User: The target is a transcriptional regulator from Bacteroidota, possibly just one domain of it: MNTSHKPRTMTSTDNHRSCFDWGSNMQVIRKRNGEIAMTKSELVRFFGVTWRKLNYRLQTIMKSSNLHPDERCAGEEPVFINGQLKGYAPLYPLSIIIALSFLLSSTEAYLFRKYISRKLQTEAAIVTPIFLLGNTKN

The starting binder is this nanobody, numbered sequentially along its chain: QVQLQESGGGLVQAGGSLRLSCAASGYTFGIEYMGWYRQAPGKEREFVAAIYPDGNTEYADSVKGRFTISRDNAKNTVYLQMNSLKPEDTAVYYCAAQLISSGVEKYWGQGTQVTVSS

Predicted starting complex, target first:
Amino acid sequence: MNTSHKPRTMTSTDNHRSCFDWGSNMQVIRKRNGEIAMTKSELVRFFGVTWRKLNYRLQTIMKSSNLHPDERCAGEEPVFINGQLKGYAPLYPLSIIIALSFLLSSTEAYLFRKYISRKLQTEAAIVTPIFLLGNTKN
Amino acid sequence: QVQLQESGGGLVQAGGSLRLSCAASGYTFGIEYMGWYRQAPGKEREFVAAIYPDGNTEYADSVKGRFTISRDNAKNTVYLQMNSLKPEDTAVYYCAAQLISSGVEKYWGQGTQVTVSS
Repeated sequence: MNTSHKPRTMTSTDNHRSCFDWGSNMQVIRKRNGEIAMTKSELVRFFGVTWRKLNYRLQTIMKSSNLHPDERCAGEEPVFINGQLKGYAPLYPLSIIIALSFLLSSTEAYLFRKYISRKLQTEAAIVTPIFLLGNTKN
Repeated sequence: QVQLQESGGGLVQAGGSLRLSCAASGYTFGIEYMGWYRQAPGKEREFVAAIYPDGNTEYADSVKGRFTISRDNAKNTVYLQMNSLKPEDTAVYYCAAQLISSGVEKYWGQGTQVTVSS
């Protein structure tokens, strides 16, 4: 503990981060099955905006005093260019991705907000009562 | 810490040209973003131009068609070719950079003065 200063912002499944991407009909899909964590480069491509626009909005979110430490970063990913380590790109968690989507005006951000809203509205209904009602055994 | 050194500023008459340079040093990891901002007296610092890791460029509307940003990746140096200069372009020009590892934080140069006389 004393020698490790890196926060563990990801769960214990370090190799299995998920990300959002676009399917064949401009539908949002989720790649892989781990916790959502995306790099800035992935977010630029996903939201269809410039680096400067995305960075400006991220900076706005990061200046918020409302964030807890585990909300700011979901870890980091090494970046290799020609076999050489060039840095560790920060990974951003789902909460930050959702916040970004409300600060961006691209079509992609709009579609993502609709996707997230739909998921939230159906989440309580996901409790599928697999009720074996009318128990007739016995 | 990364250090950014601007050069190439000066006094020029309207319609003239200048070429700014910004060299980056003092880093161990790669630079993903380099760009130019400017600040005129009494105004807020404003975006001018940027060049991104994929080679794409972005320009403020006020400089499109007159300014060209370019990068020498071997030297980690960015250039701003400023043509058809107007008195409105008078400002201190600042180089900015982001490292792959720096998240949202930018590093800034000290600035170089550009003065366009009519």

How does it sit?

Model: Its CDR3 reaches two parts of the target: I100 lies against the strand residues V79, K86, G87 and A89, and V104 against the helix residues L58, Q59 and M62. The binder's E32 and E58 form salt bridges with target K40 and R52, and its Y52 rests on target W51. All structures and binding changes here are computed, with no measurement to confirm them.

User: Which direction does binding move with E32Y, Q98E and V104P?

Model: Sharply downward, by prediction. The mutations remove E32's salt bridge to target K40 and alter two CDR3 residues that hydrogen-bond to target N55. No reliable pose emerges, so the cause is unclear.

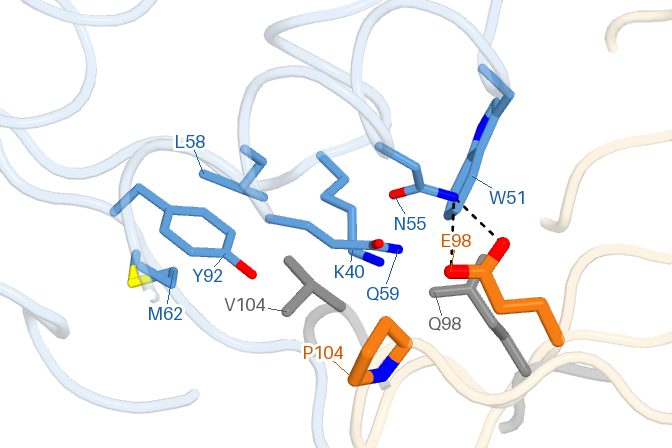
V104P and Q98E near target K40, W51 and N55, with old side chains gray, new ones orange and target residues blue. The close-ups each come from a single predicted structure, whose polar contacts are dashed; only those that persist from model to model count as bonds in the text.

User: How does binding shift, if at all, with Y52F, I100V and G103I?

Model: It is predicted to drop steeply, with no dependable pose. Valine shortens the side chain on the target's strands, while isoleucine may crowd the spot where G103's backbone bonds to target K40.

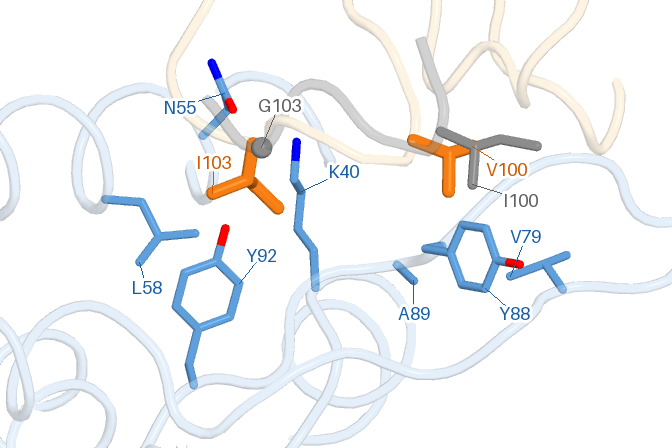
I100V and G103I laid onto the earlier pose, near target K40, V79 and A89.

User: After E32Y and V104P alone, how well does it bind?

Model: Much less well than the start, according to the model, which again cannot place it confidently. Keeping Q98 does not rescue these two mutations here.

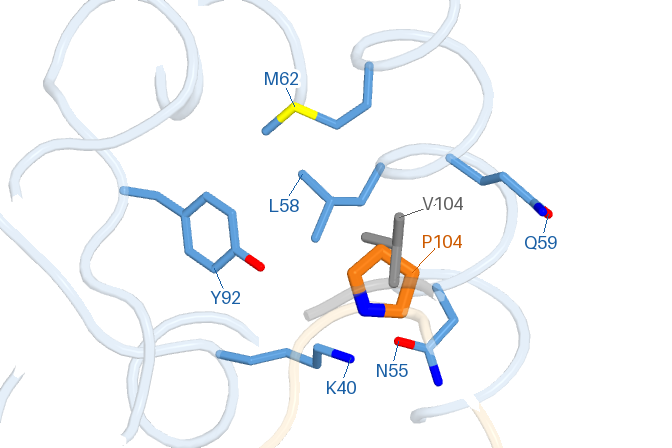
V104P near target N55, L58, Q59 and M62.

User: How does the E32I, V104S, K106T variant compare?

Model: It is expected to bind far more weakly, and its pose is uncertain. It gives up the charge facing target K40 and a hydrophobic side chain on the helix, while the binder's K106 only grazed the target to begin with.

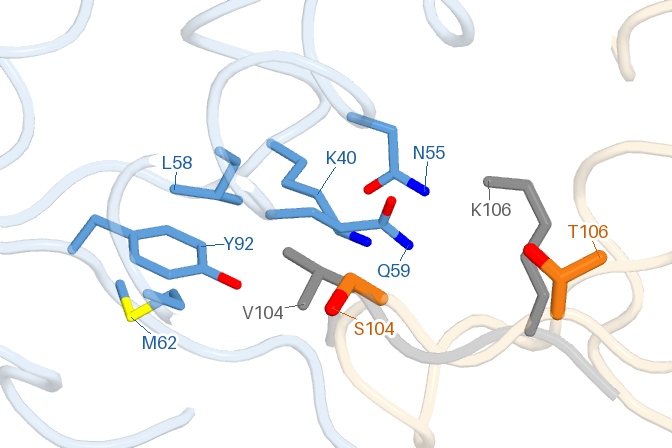
V104S and K106T near target N55, L58 and Q59.

User: Do Y52T and P53Y gain or lose affinity?

Model: They gain predicted affinity, giving a new best design so far. In CDR2, T52 still rests on target W51, and Y53 reaches target I81, where proline had no steady contact. The binder's E58 adds a hydrogen bond to target T50, although E32's salt bridge goes, as do contacts with target L85 and M62. Moving the aromatic ring along may suit this surface, but neither mutation is tested alone.

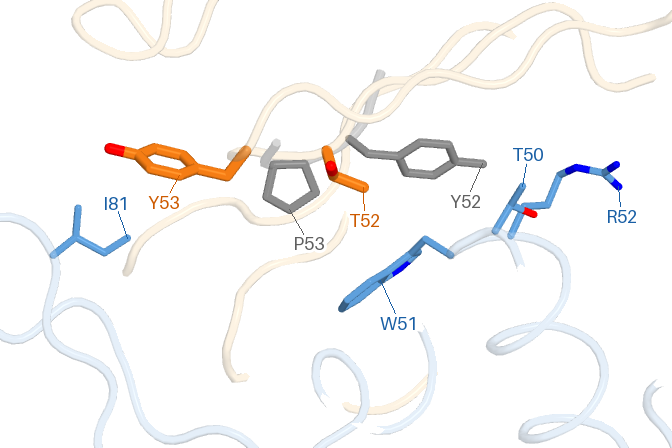
Y52T and P53Y near target W51 and I81.

User: Building on that, which way does binding go with I100V and G103T?

Model: Far downward in the prediction, with no trustworthy pose. As in the second step, a shortened residue 100 comes with a branched replacement for G103, so either could be responsible.

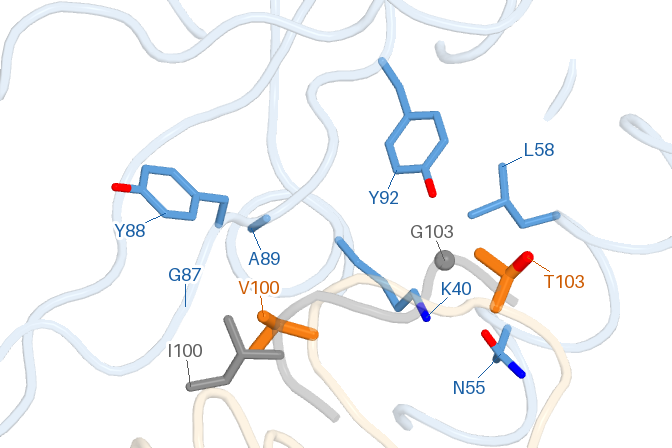
I100V and G103T near target K40, G87 and A89.

User: Does binding shift with G30F and I100S?

Model: Computed binding falls a long way, and the nanobody repositions. In CDR1, F30 lies on target V79, K86 and G87, but G30's backbone bond to K86 is gone, and S100 only brushes target Y88 and P90. New salt bridges to target K40 and R45 apparently cannot compensate.

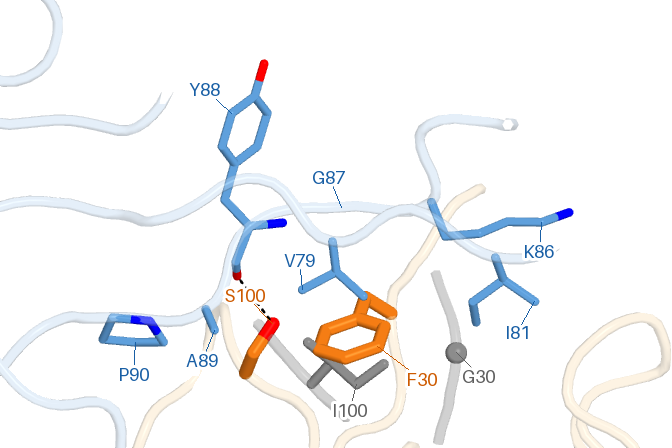
I100S and G30F near target V79, K86, G87 and Y88.

User: How well does it bind after F29S and E105D?

Model: Better, the model predicts, so both are carried forward. F29 lay on target K86, G87 and Y88, whereas serine only grazes the first two. D105 loses a faint contact with target Q59, and the binder's S101 loses its bond to target Y88. These contacts do not explain the gain.

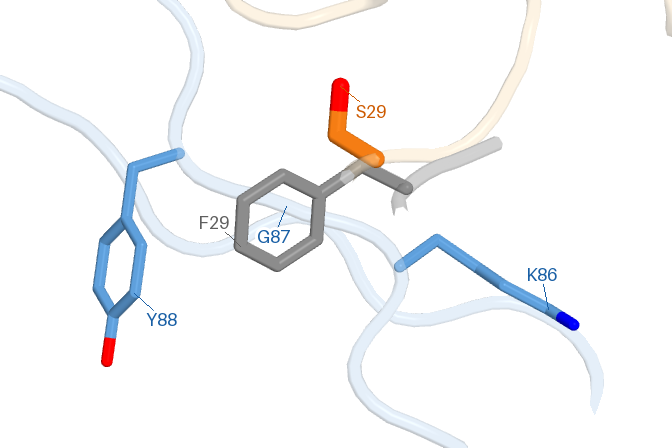
F29S near target K86, G87 and Y88.

User: How does S29R, E58T, G103K compare with the best design so far?

Model: Its predicted binding is far weaker, with no settled pose. It removes the acid paired with target R52 and adds positive charges near target K86 and K40, which may repel them.

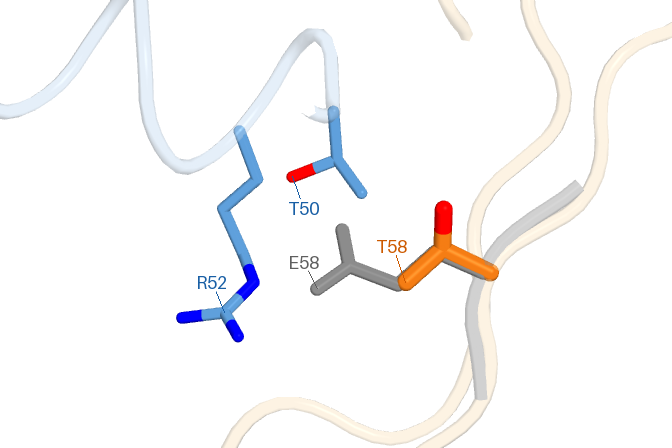
E58T laid onto the earlier pose, near target T50 and R52.

User: Is affinity gained or lost with E32F, S101G and V104F?

Model: A great deal is lost in the model. F32 adds target V79, F104 spreads along the helix, and G101 still scarcely meets the target. But the pose moves, position 104 loses its backbone bond to target N55, and I100 leaves target A89. The extra bulk may unseat CDR3.

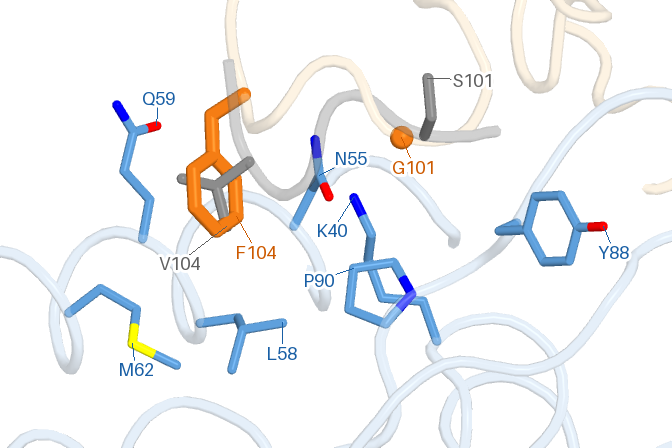
V104F and S101G near target N55, M62 and Y88.

User: Which direction does binding take with S29L and E58Q?

Model: Steeply downward, by prediction, without a reliable pose. Glutamine keeps E58's size but cannot form its salt bridge with target R52. That suggests the charge matters, though leucine at 29 may contribute.

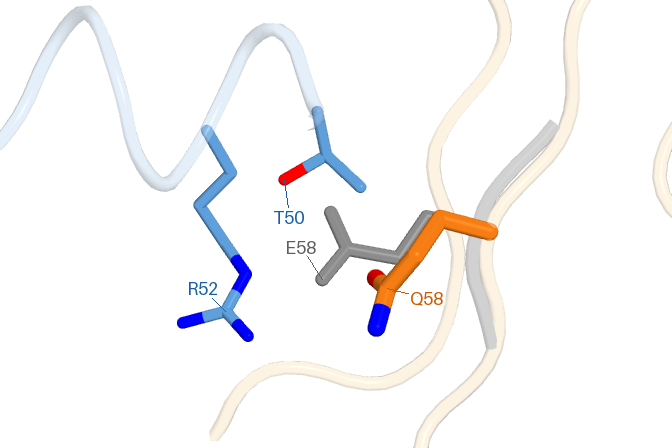
E58Q laid onto the earlier pose, near target T50 and R52.

User: What shift comes with Y53V and V104S?

Model: A large predicted drop. V53 no longer reaches target I81, and S104 keeps only target Q59, losing L58 and the backbone bond to N55. Both sites seem to need more nonpolar surface than these residues offer.

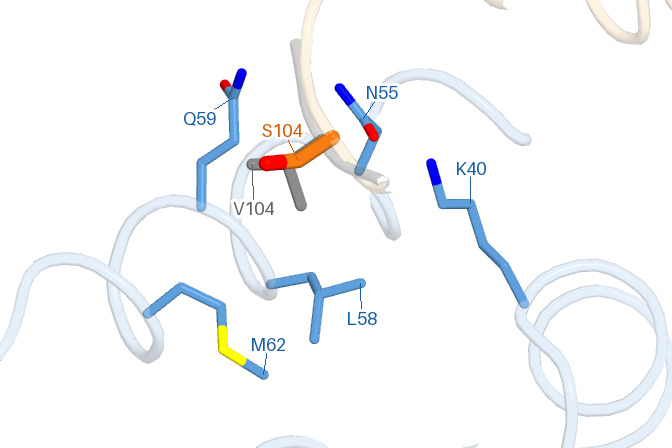
V104S near target N55, L58 and Q59.

User: After Y33P and Y53L, how well does it bind?

Model: Probably far less well, and the model finds no convincing pose. The binder loses the rings resting on target W51 and I81, and proline may also distort CDR1.

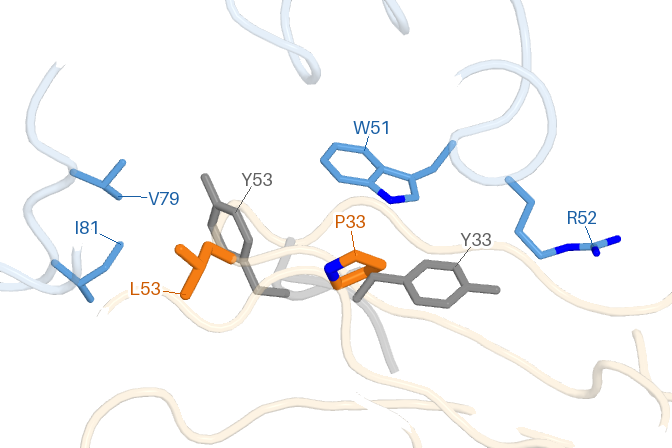
Y53L and Y33P near target W51 and I81.

User: How do E32Y, Q98E and V104P compare on the current background?

Model: They are predicted to bind more tightly, and all three are kept. Y32 extends from target W51 to K40 and A89. E98 retains hydrogen bonds to target W51 and N55 and adds a salt bridge to K40. P104 keeps the backbone bond to N55 and covers target L58, Q59 and M62. The binder's Y53 also gains a hydrogen bond to target S41, while E58 loses its bond to T50.

The same mutations lose heavily in the first step, so background matters. Perhaps the altered CDR2 makes room for Y32, and replacing E32 costs less once its salt bridge has already gone.

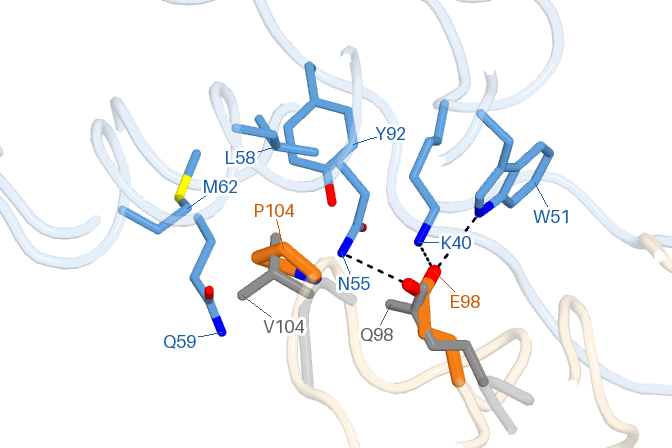
V104P and Q98E near target K40, W51, N55 and M62.

User: Do G30S and P104Q gain or lose affinity?

Model: They lose a lot of predicted affinity. S30 still bonds to the backbone of target K86, but Q104 holds only target Q59, and the binder's Y32 and Y53 lose contacts. Polar glutamine seems a poor match for target L58 and M62.

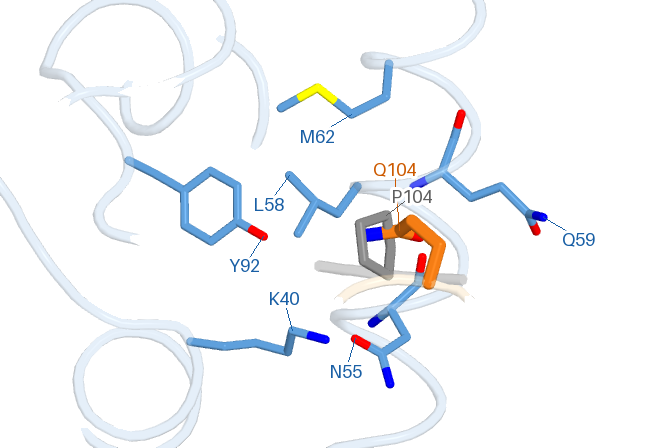
P104Q near target L58, Q59 and M62.

User: Where does binding move with G30N, P104F and D105E?

Model: Far downward, as computed. N30 loses the backbone bond to target K86, and E105 has no steady contact. F104 covers the helix but again lacks the backbone bond to target N55, suggesting that hydrophobicity alone is insufficient.

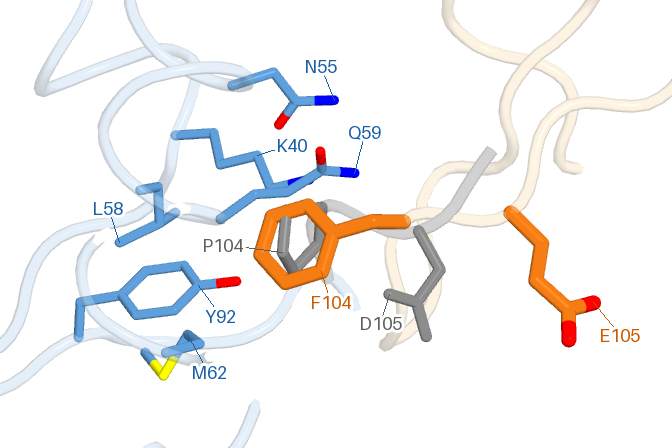
P104F and D105E near target N55, L58, Q59 and M62.

User: How does binding shift with S29G and E58D?

Model: The prediction shifts far downward. G29 hardly meets the target, and D58 keeps the salt bridge to target R52 but stops packing against it. The binder's Y32 and G103 also lose hold of target K40. Glutamate's reach may matter, as may added flexibility in CDR1.

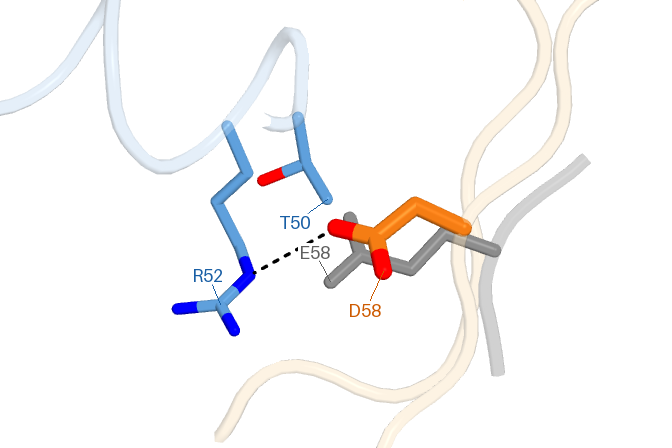
E58D near target T50 and R52.

User: After Y33S, E98R and K106S, how well does it bind?

Model: Much less well, the model predicts, with no firm pose. Arginine puts a positive charge where E98 paired with target K40, and serine at 33 removes a ring from target W51. Either could outweigh losing the binder's peripheral K106.

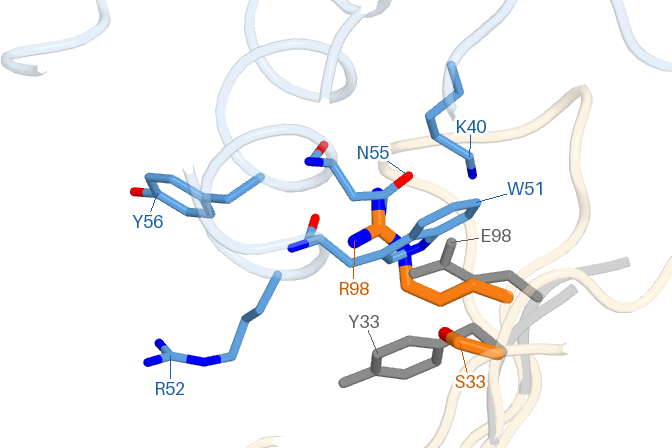
E98R and Y33S laid onto the earlier pose, near target K40, W51 and N55.

User: Which design is best overall?

Model: The one carrying F29S, E32Y, Y52T, P53Y, Q98E, V104P and E105D. It is predicted to bind far better than the start, with a confidently modelled interface: QVQLQESGGGLVQAGGSLRLSCAASGYTSGIYYMGWYRQAPGKEREFVAAITYDGNTEYADSVKGRFTISRDNAKNTVYLQMNSLKPEDTAVYYCAAELISSGPDKYWGQGTQVTVSS

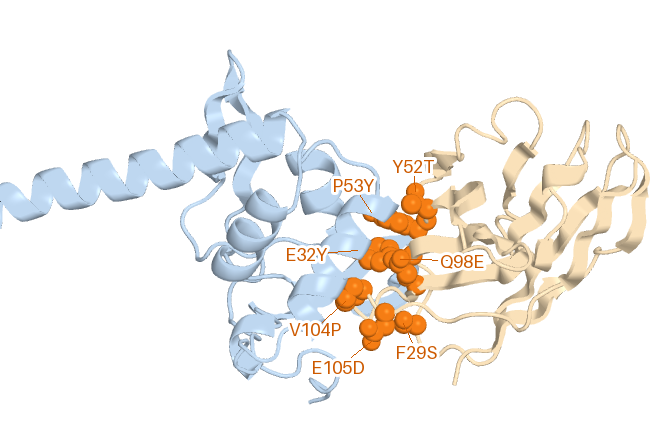
The final complex, with the target pale blue, the binder pale orange and side chains that differ from the start as orange spheres.

User: What does this target want from a binder?

Model: The predictions favor tyrosines at binder positions 32, 33 and 53, with threonine at 52, around target W51. They favor glutamates at 58 and 98 to meet target R52 and K40, with the framework's F47 also against R52. Isoleucine at 100 suits the target's strands, and compact, nonpolar proline or valine at 104 suits its helix while keeping the backbone bond to N55. Glycines at 30 and 103 bond through their backbones to target K86 and K40.

The predictions disfavor replacing those glycines or E58, shrinking I100, putting polar or bulky residues at 104, and placing positive charge near target K40. Since the mutations come in groups, these preferences are inferences, and they can depend on the rest of the binder.